# A helical minibinder against dUTP diphosphatase

dUTP diphosphatase hydrolyses dUTP to dUMP and pyrophosphate, helping to keep uracil out of DNA.

Target sequence: MKVKLVSEYAQLPTRGKVNSDLPQVSAGLDLYCPFSVTIPADSKRQIPLGVAVEIPQNHMGLLTPRSSMSKTPLRCANSVGIIDEDYRGEISIVYENVSCKDYTIARGDRIAQLIIVPIKLVDVVEVDELTATERGSGGYGSTGK

The binder is a 63-residue miniprotein that meets the enzyme with two helices.

Starting design: GGNEYEDMMLDNHMFKIFQILRDSKPLMEPAKFQEVLDIVYDAYKQANPAMAEKDKDFVDSIR

Predicted structure:
Amino acid sequence: MKVKLVSEYAQLPTRGKVNSDLPQVSAGLDLYCPFSVTIPADSKRQIPLGVAVEIPQNHMGLLTPRSSMSKTPLRCANSVGIIDEDYRGEISIVYENVSCKDYTIARGDRIAQLIIVPIKLVDVVEVDELTATERGSGGYGSTGK
Amino acid sequence: GGNEYEDMMLDNHMFKIFQILRDSKPLMEPAKFQEVLDIVYDAYKQANPAMAEKDKDFVDSIR
């Protein structure tokens, strides 16, 4: 996957390992925060992650918090972001601080992950009738009784 | 916080993602699909545990 670094301290996404003794690797690519940012108590911040990506053809990106973020007062309100195949902009994540205290993300913290998932693309074709099924109601072109 | 409108928006958003994952399942290695589904569901639980619990049977149906 092609990646462009778009900020001064941006880092390439890295794939975590499940176990160093096994060839298996994590489904997600860790994304690094390229700057220090303080999210005030009970507030939201959009955090640009300093990278833009070229999603492979017939795939999409899922942008999620890393599991480690569950130990912080930060929550991603939309849970999972969708990165479309043709998106070339900087990847960002919105975190809300749900605590009564300010929280600081340090430069170099891994605060999100990008998962590349294959998608099924279909052509839209107008038809007059749909294929009947064994479970069909008999309403497909039925006599209307 | 969230409100009833924000909760409905999250529910609709996550339902769409799970439907996409269900459709992508045949295109993925089984172990990788389960890992991705777990990551997405865990993110959902983190955002809204009560809503994620209500959708648990649907998520389990696509495992």

The target site combines hydrophobic strand residues, including M60, I82, I115, V117 and P118, with loops at V25 to A27 and A77 to V80. Its charged residues include R75, E96 and K120.

Each design below is made from the best one so far, the current lead, and compared with it. All structures and changes in binding are computational predictions, unconfirmed by measurement.

## Helix 1 and its neighbours

The first design, S24->V + V40->A, is predicted to impair binding severely. In the lead, binder S24 hydrogen-bonds to the backbone of target P118, while V40, on helix 2, only grazes target L62 and V80. A valine side chain cannot make that hydrogen bond, and alanine may leave a gap in the packing. The variant has no reliable bound structure, so either loss could be responsible. Neither substitution is kept.

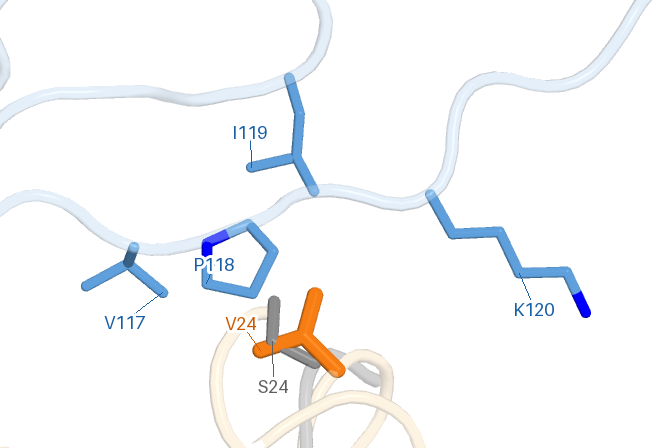
S24->V, overlaid on the earlier design's pose, is shown with the old side chain in gray, the new one in orange and target V117, P118, I119 and K120 in blue. Dashes in these pictures mark polar contacts in a single prediction; the text counts only contacts that most of the models share.

The H13->T variant is expected to bind far less tightly than the current lead. H13, on helix 1, hydrogen-bonds to the backbone of target N78 and V80 and rests against I82. Histidine suits a spot where polar backbone lies beside a hydrophobic side chain, because its ring can serve both. Threonine is probably too short to do the same, although the variant cannot be placed with confidence.

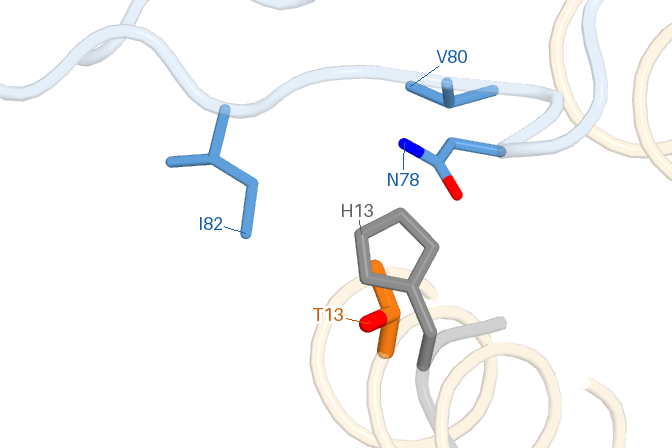
H13->T is shown beside target N78, V80 and I82.

L27->R + M28->S looks, in prediction, like a long step backward. Binder L27 ends helix 1 and M28 lies in the following loop, and both cover the nonpolar ring of target P118. A charged arginine and a small polar serine plausibly strip away that cover. No dependable complex emerges, and the two effects cannot be separated.

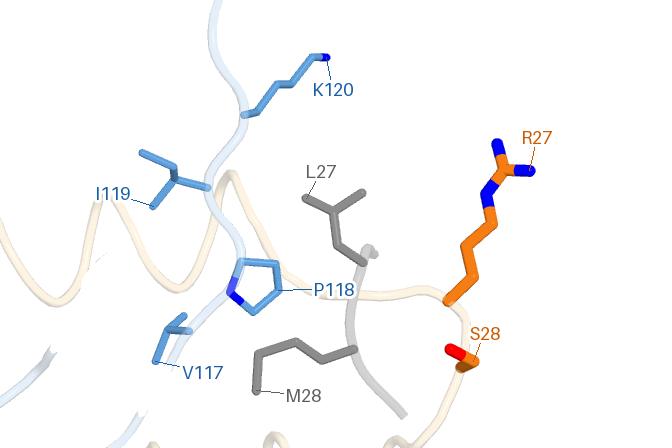
L27->R + M28->S is overlaid on the earlier design's pose near target V117 to K120.

L27->F alone is also computed to weaken binding greatly. Leucine's contact with target P118 gives way to an uncertain binding arrangement, even though the position stays hydrophobic. Shape therefore seems to matter too, since a broad, rigid ring may not fit where a branched aliphatic chain does.

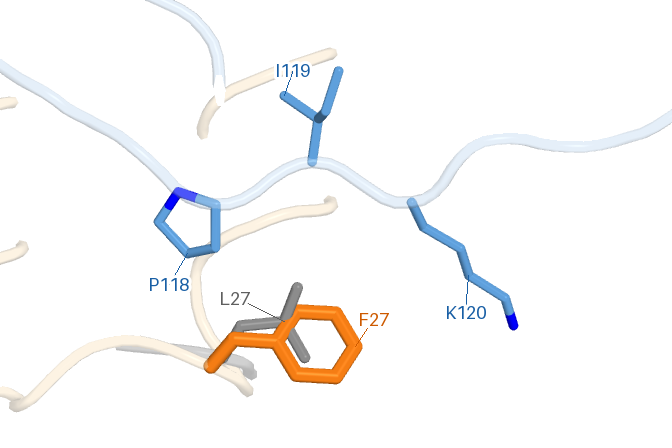
L27->F is shown with target P118, I119 and K120.

The modelled complex with L21->I + I39->T is much weaker than that of the lead. L21, on helix 1, lies against target V117, and I39, on helix 2, against target T64 and I115. Isoleucine moves the side-chain branch closer to the backbone, while threonine is smaller and more polar than the residue it replaces. Either could spoil the fit against the strands, but there is no trustworthy pose to show which. The starting design remains the lead.

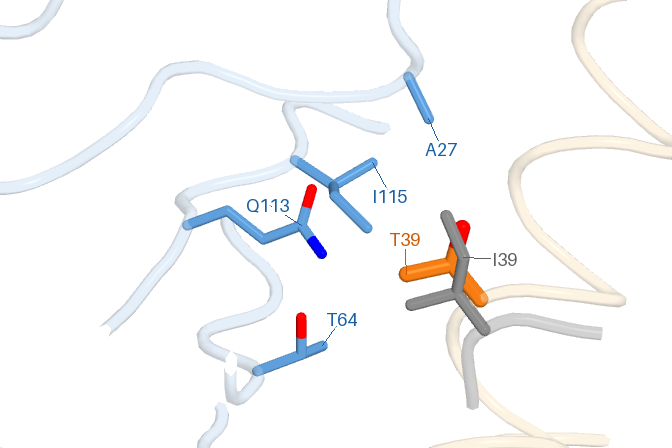
I39->T is shown among target A27, T64, Q113 and I115.

## Either side of the connecting loop

P26->E + K32->Y looks like an improvement in predicted binding. P26, near the end of helix 1, has no lasting contact with the target, whereas glutamate forms a salt bridge with target K120. On helix 2, K32 hydrogen-bonds to the backbone of target V25. Tyrosine instead lies against target A27 and hydrogen-bonds to the backbone of I116, and binder E35 gains contact with target S26.

Both the charge pairing and tyrosine's combination of packing and hydrogen bonding could contribute. The two substitutions are carried forward together in the new lead.

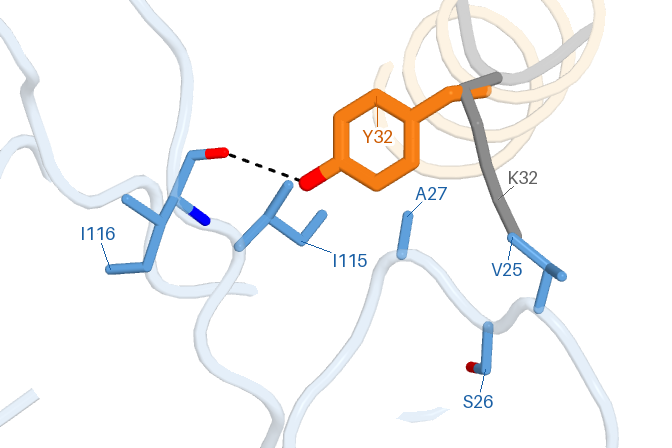
K32->Y is shown with target V25, S26, A27, I115 and I116.

## The far end of helix 2

A47->R is predicted to strengthen binding. Binder A47 touches only target S79. Arginine keeps that contact, reaches target A77 with both packing and a hydrogen bond to its backbone, and forms a salt bridge with target E96. Binder H13 and M14 also gain packing against target N78 and S79, respectively.

These gains apparently outweigh the costs: arginine approaches the like charge of target K44, and binder A43 and Y44 lose backbone hydrogen bonds to target S79. R47 joins the lead.

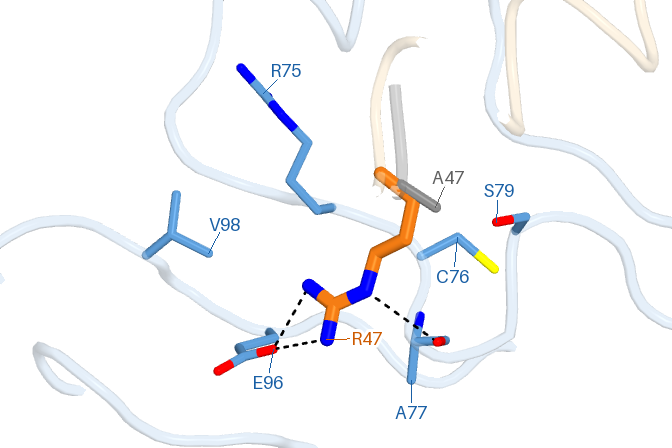
A47->R is shown with target R75, A77, S79 and E96.

## Along both helices and at the N-terminus

The I17->V + S24->N variant is expected to bind about as tightly as the current lead. Shortening binder I17 loses contact with target V80 but preserves that with I82. N24 gives up serine's hydrogen bond to the backbone of target P118, makes one to the backbone of K120, and sits against P118 and I119. Each substitution may be tolerated because it conserves the position's chemistry, or a gain may offset a loss. Neither is adopted.

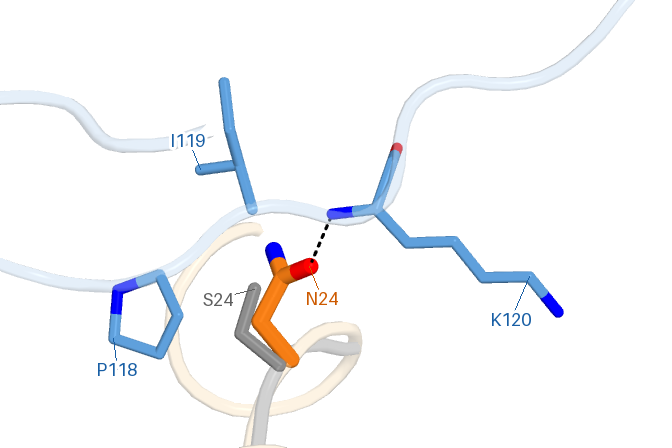
S24->N is shown beside target P118, I119 and K120.

F15->L + R47->K looks like an even trade in predicted affinity. On helix 1, leucine turns a glancing contact with target R135 into closer packing. K47 retains the salt bridge with target E96 and the contacts with A77 and S79, but loses the hydrogen bond to A77. Binder A43 and Y44 recover their backbone bonds to target S79, while binder M14 loses contact with it. The result suggests that either long, positive side chain can serve at position 47. The lead keeps F15 and R47.

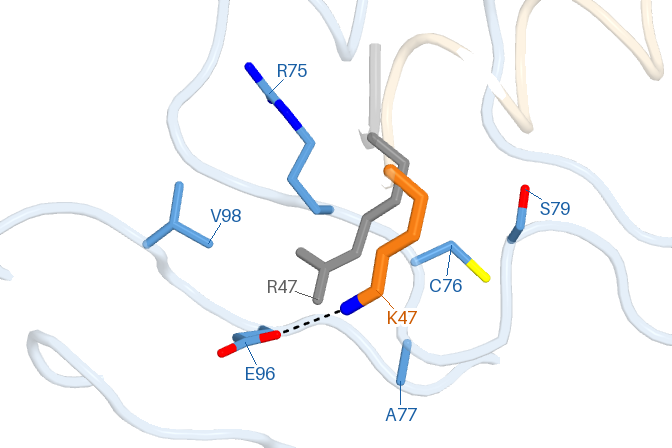
R47->K is shown with target R75, A77, S79 and E96.

G1->H leaves computed binding essentially unchanged. The binder's N-terminal glycine has no persistent target contact, and histidine merely brushes target E96. So light a touch from a probably mobile chain end would offer little, and it is not retained.

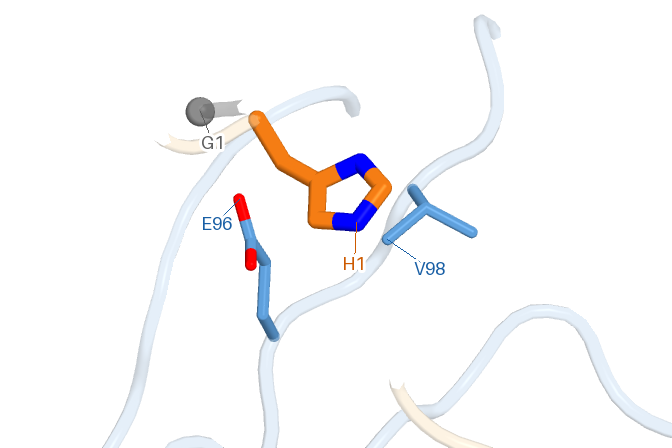
G1->H is shown near target E96 and V98.

The complex with L21->Y + S24->I is predicted to be far less tight than that of the lead. In the current lead, binder L21 lightly touches target L62 and V117, and S24 still bonds to the backbone of target P118. The variant finds no convincing pose. Tyrosine may be too bulky, and isoleucine's side chain cannot hydrogen-bond.

Both designs with a branched hydrophobe at position 24 thus fare badly, while the one with asparagine holds level. This points to a need for a polar side chain, although a second substitution clouds each comparison. L21 and S24 stay.

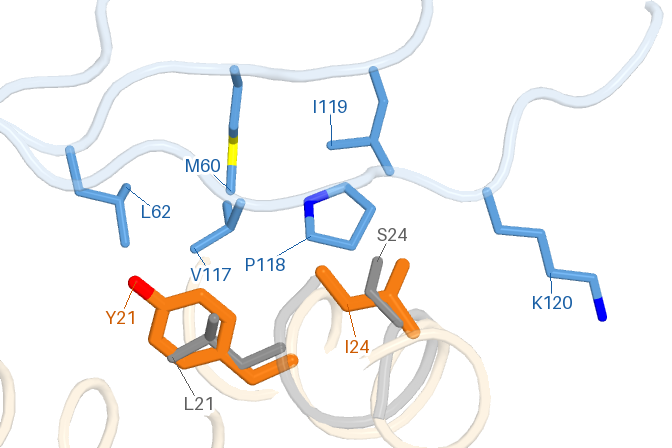
L21->Y + S24->I is overlaid on the earlier design's pose beside target M60, L62 and V117 to K120.

M14->T looks like a step backward in modelled binding. From helix 1, methionine stretches across target S79 and V80. Threonine replaces this packing with a hydrogen bond to S79. A new hydrogen bond must compete with water, and here it apparently fails to repay the lost nonpolar contact. The lead keeps M14.

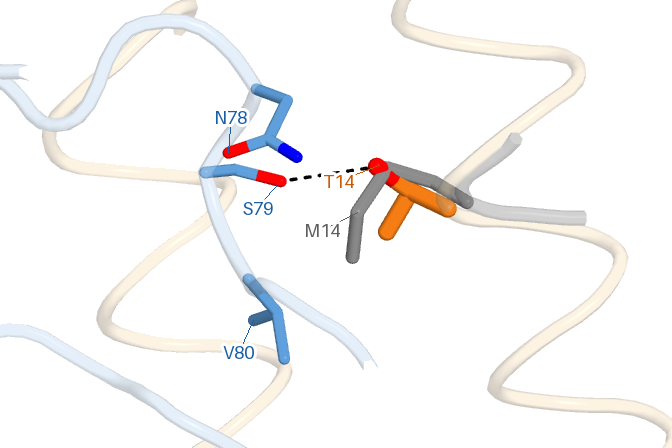
M14->T is shown with target N78, S79 and V80.

A31->S has no appreciable effect on predicted binding. Neither alanine nor serine makes a stable target contact from this position early in helix 2, which probably accounts for the indifference. The lead is unchanged.

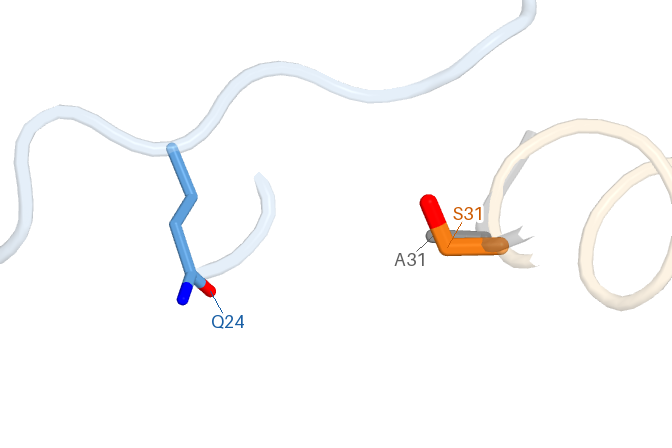
A31->S is shown with target Q24.

## Around the target's S79 loop

The G1->S + Y44->W variant is expected to bind more tightly than the current lead. Binder position 1 still has no steady contact. On helix 2, Y44 only skims target S79, whereas W44 makes a backbone hydrogen bond to it, as does neighbouring A43. Meanwhile, binder H13 loses its packing against target N78, and R47 loses its contacts with target A77.

Tryptophan may reseat the helix against the loop, but these mixed changes do not fully explain the gain, and neither substitution is tested alone. Both enter the lead.

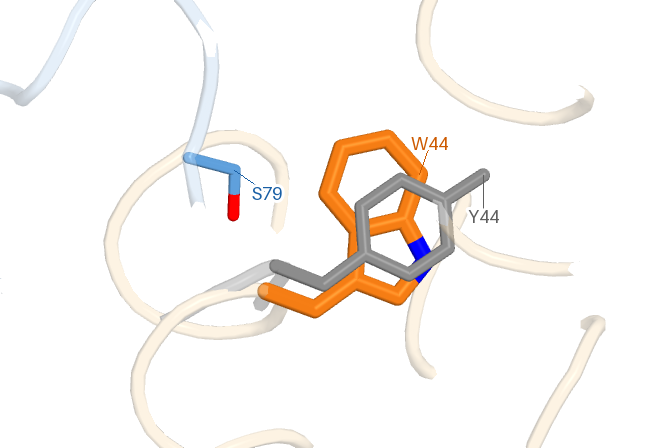
Y44->W is shown beside target S79.

I17->S looks like a setback for predicted affinity. Binder I17 nestles against target V80 and I82, whereas serine scarcely reaches I82. Binder R47 regains its hydrogen bond to the backbone of target A77, evidently without making up the difference. Taken with the earlier valine design, this suggests that position 17 can lose some bulk but needs a hydrophobic side chain. I17 stays.

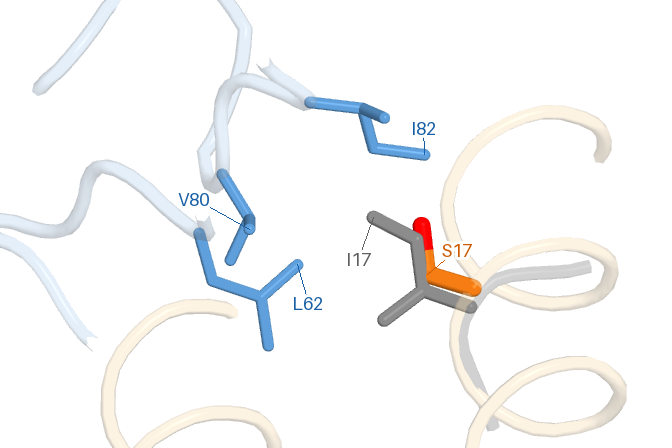
I17->S is shown with target L62, V80 and I82.

R47->V is computed to impair binding. In the lead, binder R47 lies along target R75 and S79 and pairs with E96. Valine keeps only the S79 contact, and binder A43 also loses contact with target P65. The likely cause is the loss of reach and positive charge, which arginine and lysine have and alanine and valine lack. R47 is retained.

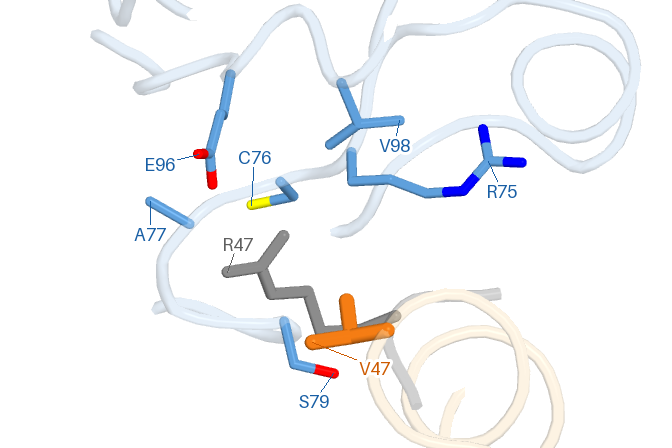
R47->V is shown with target R75, A77, S79 and E96.

## The whole interface

The best design overall carries G1->S + P26->E + K32->Y + Y44->W + A47->R. It is predicted to bind far better than the starting design, and its interface is modelled with confidence.

Final design: SGNEYEDMMLDNHMFKIFQILRDSKELMEPAYFQEVLDIVYDAWKQRNPAMAEKDKDFVDSIR

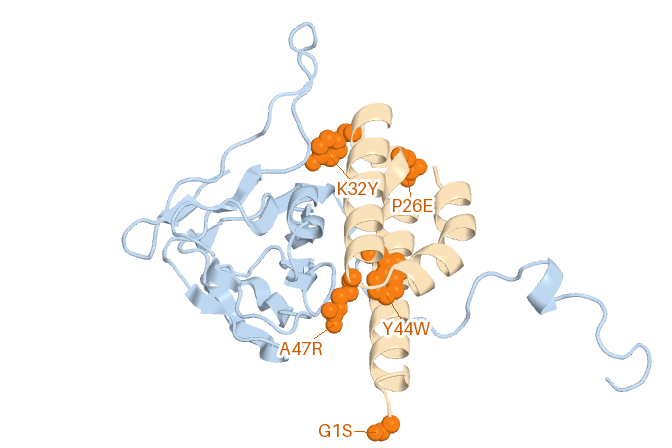
The final complex is shown with the target in pale blue, the binder in pale orange and the side chains that differ from the start as orange spheres.

The predictions favor a binder with a closely fitted hydrophobic face. Binder M14 and I17 cover the target's V80 and I82 patch, L21, L27 and M28 meet target V117 and P118, and V36 and I39 meet target I115. Around this face, they favor side chains that hydrogen-bond to the target's backbone: histidine at binder position 13, serine or perhaps asparagine at 24, and tyrosine at 32. They also favor complementary charges, with a long positive residue at 47 facing target E96 and glutamate at 26 facing target K120. The support for E26 and Y32, and for W44 beside target S79, comes only from paired substitutions.

The predictions argue against small polar residues at binder positions 13, 14 and 17, phenylalanine at 27, and short neutral residues at 47. Less directly, they discourage branched hydrophobes at 24, reshaping L21, shrinking V40, and making 27, 28 or 39 polar. Positions 1 and 31 have little or no contact with the target and appear freer to vary.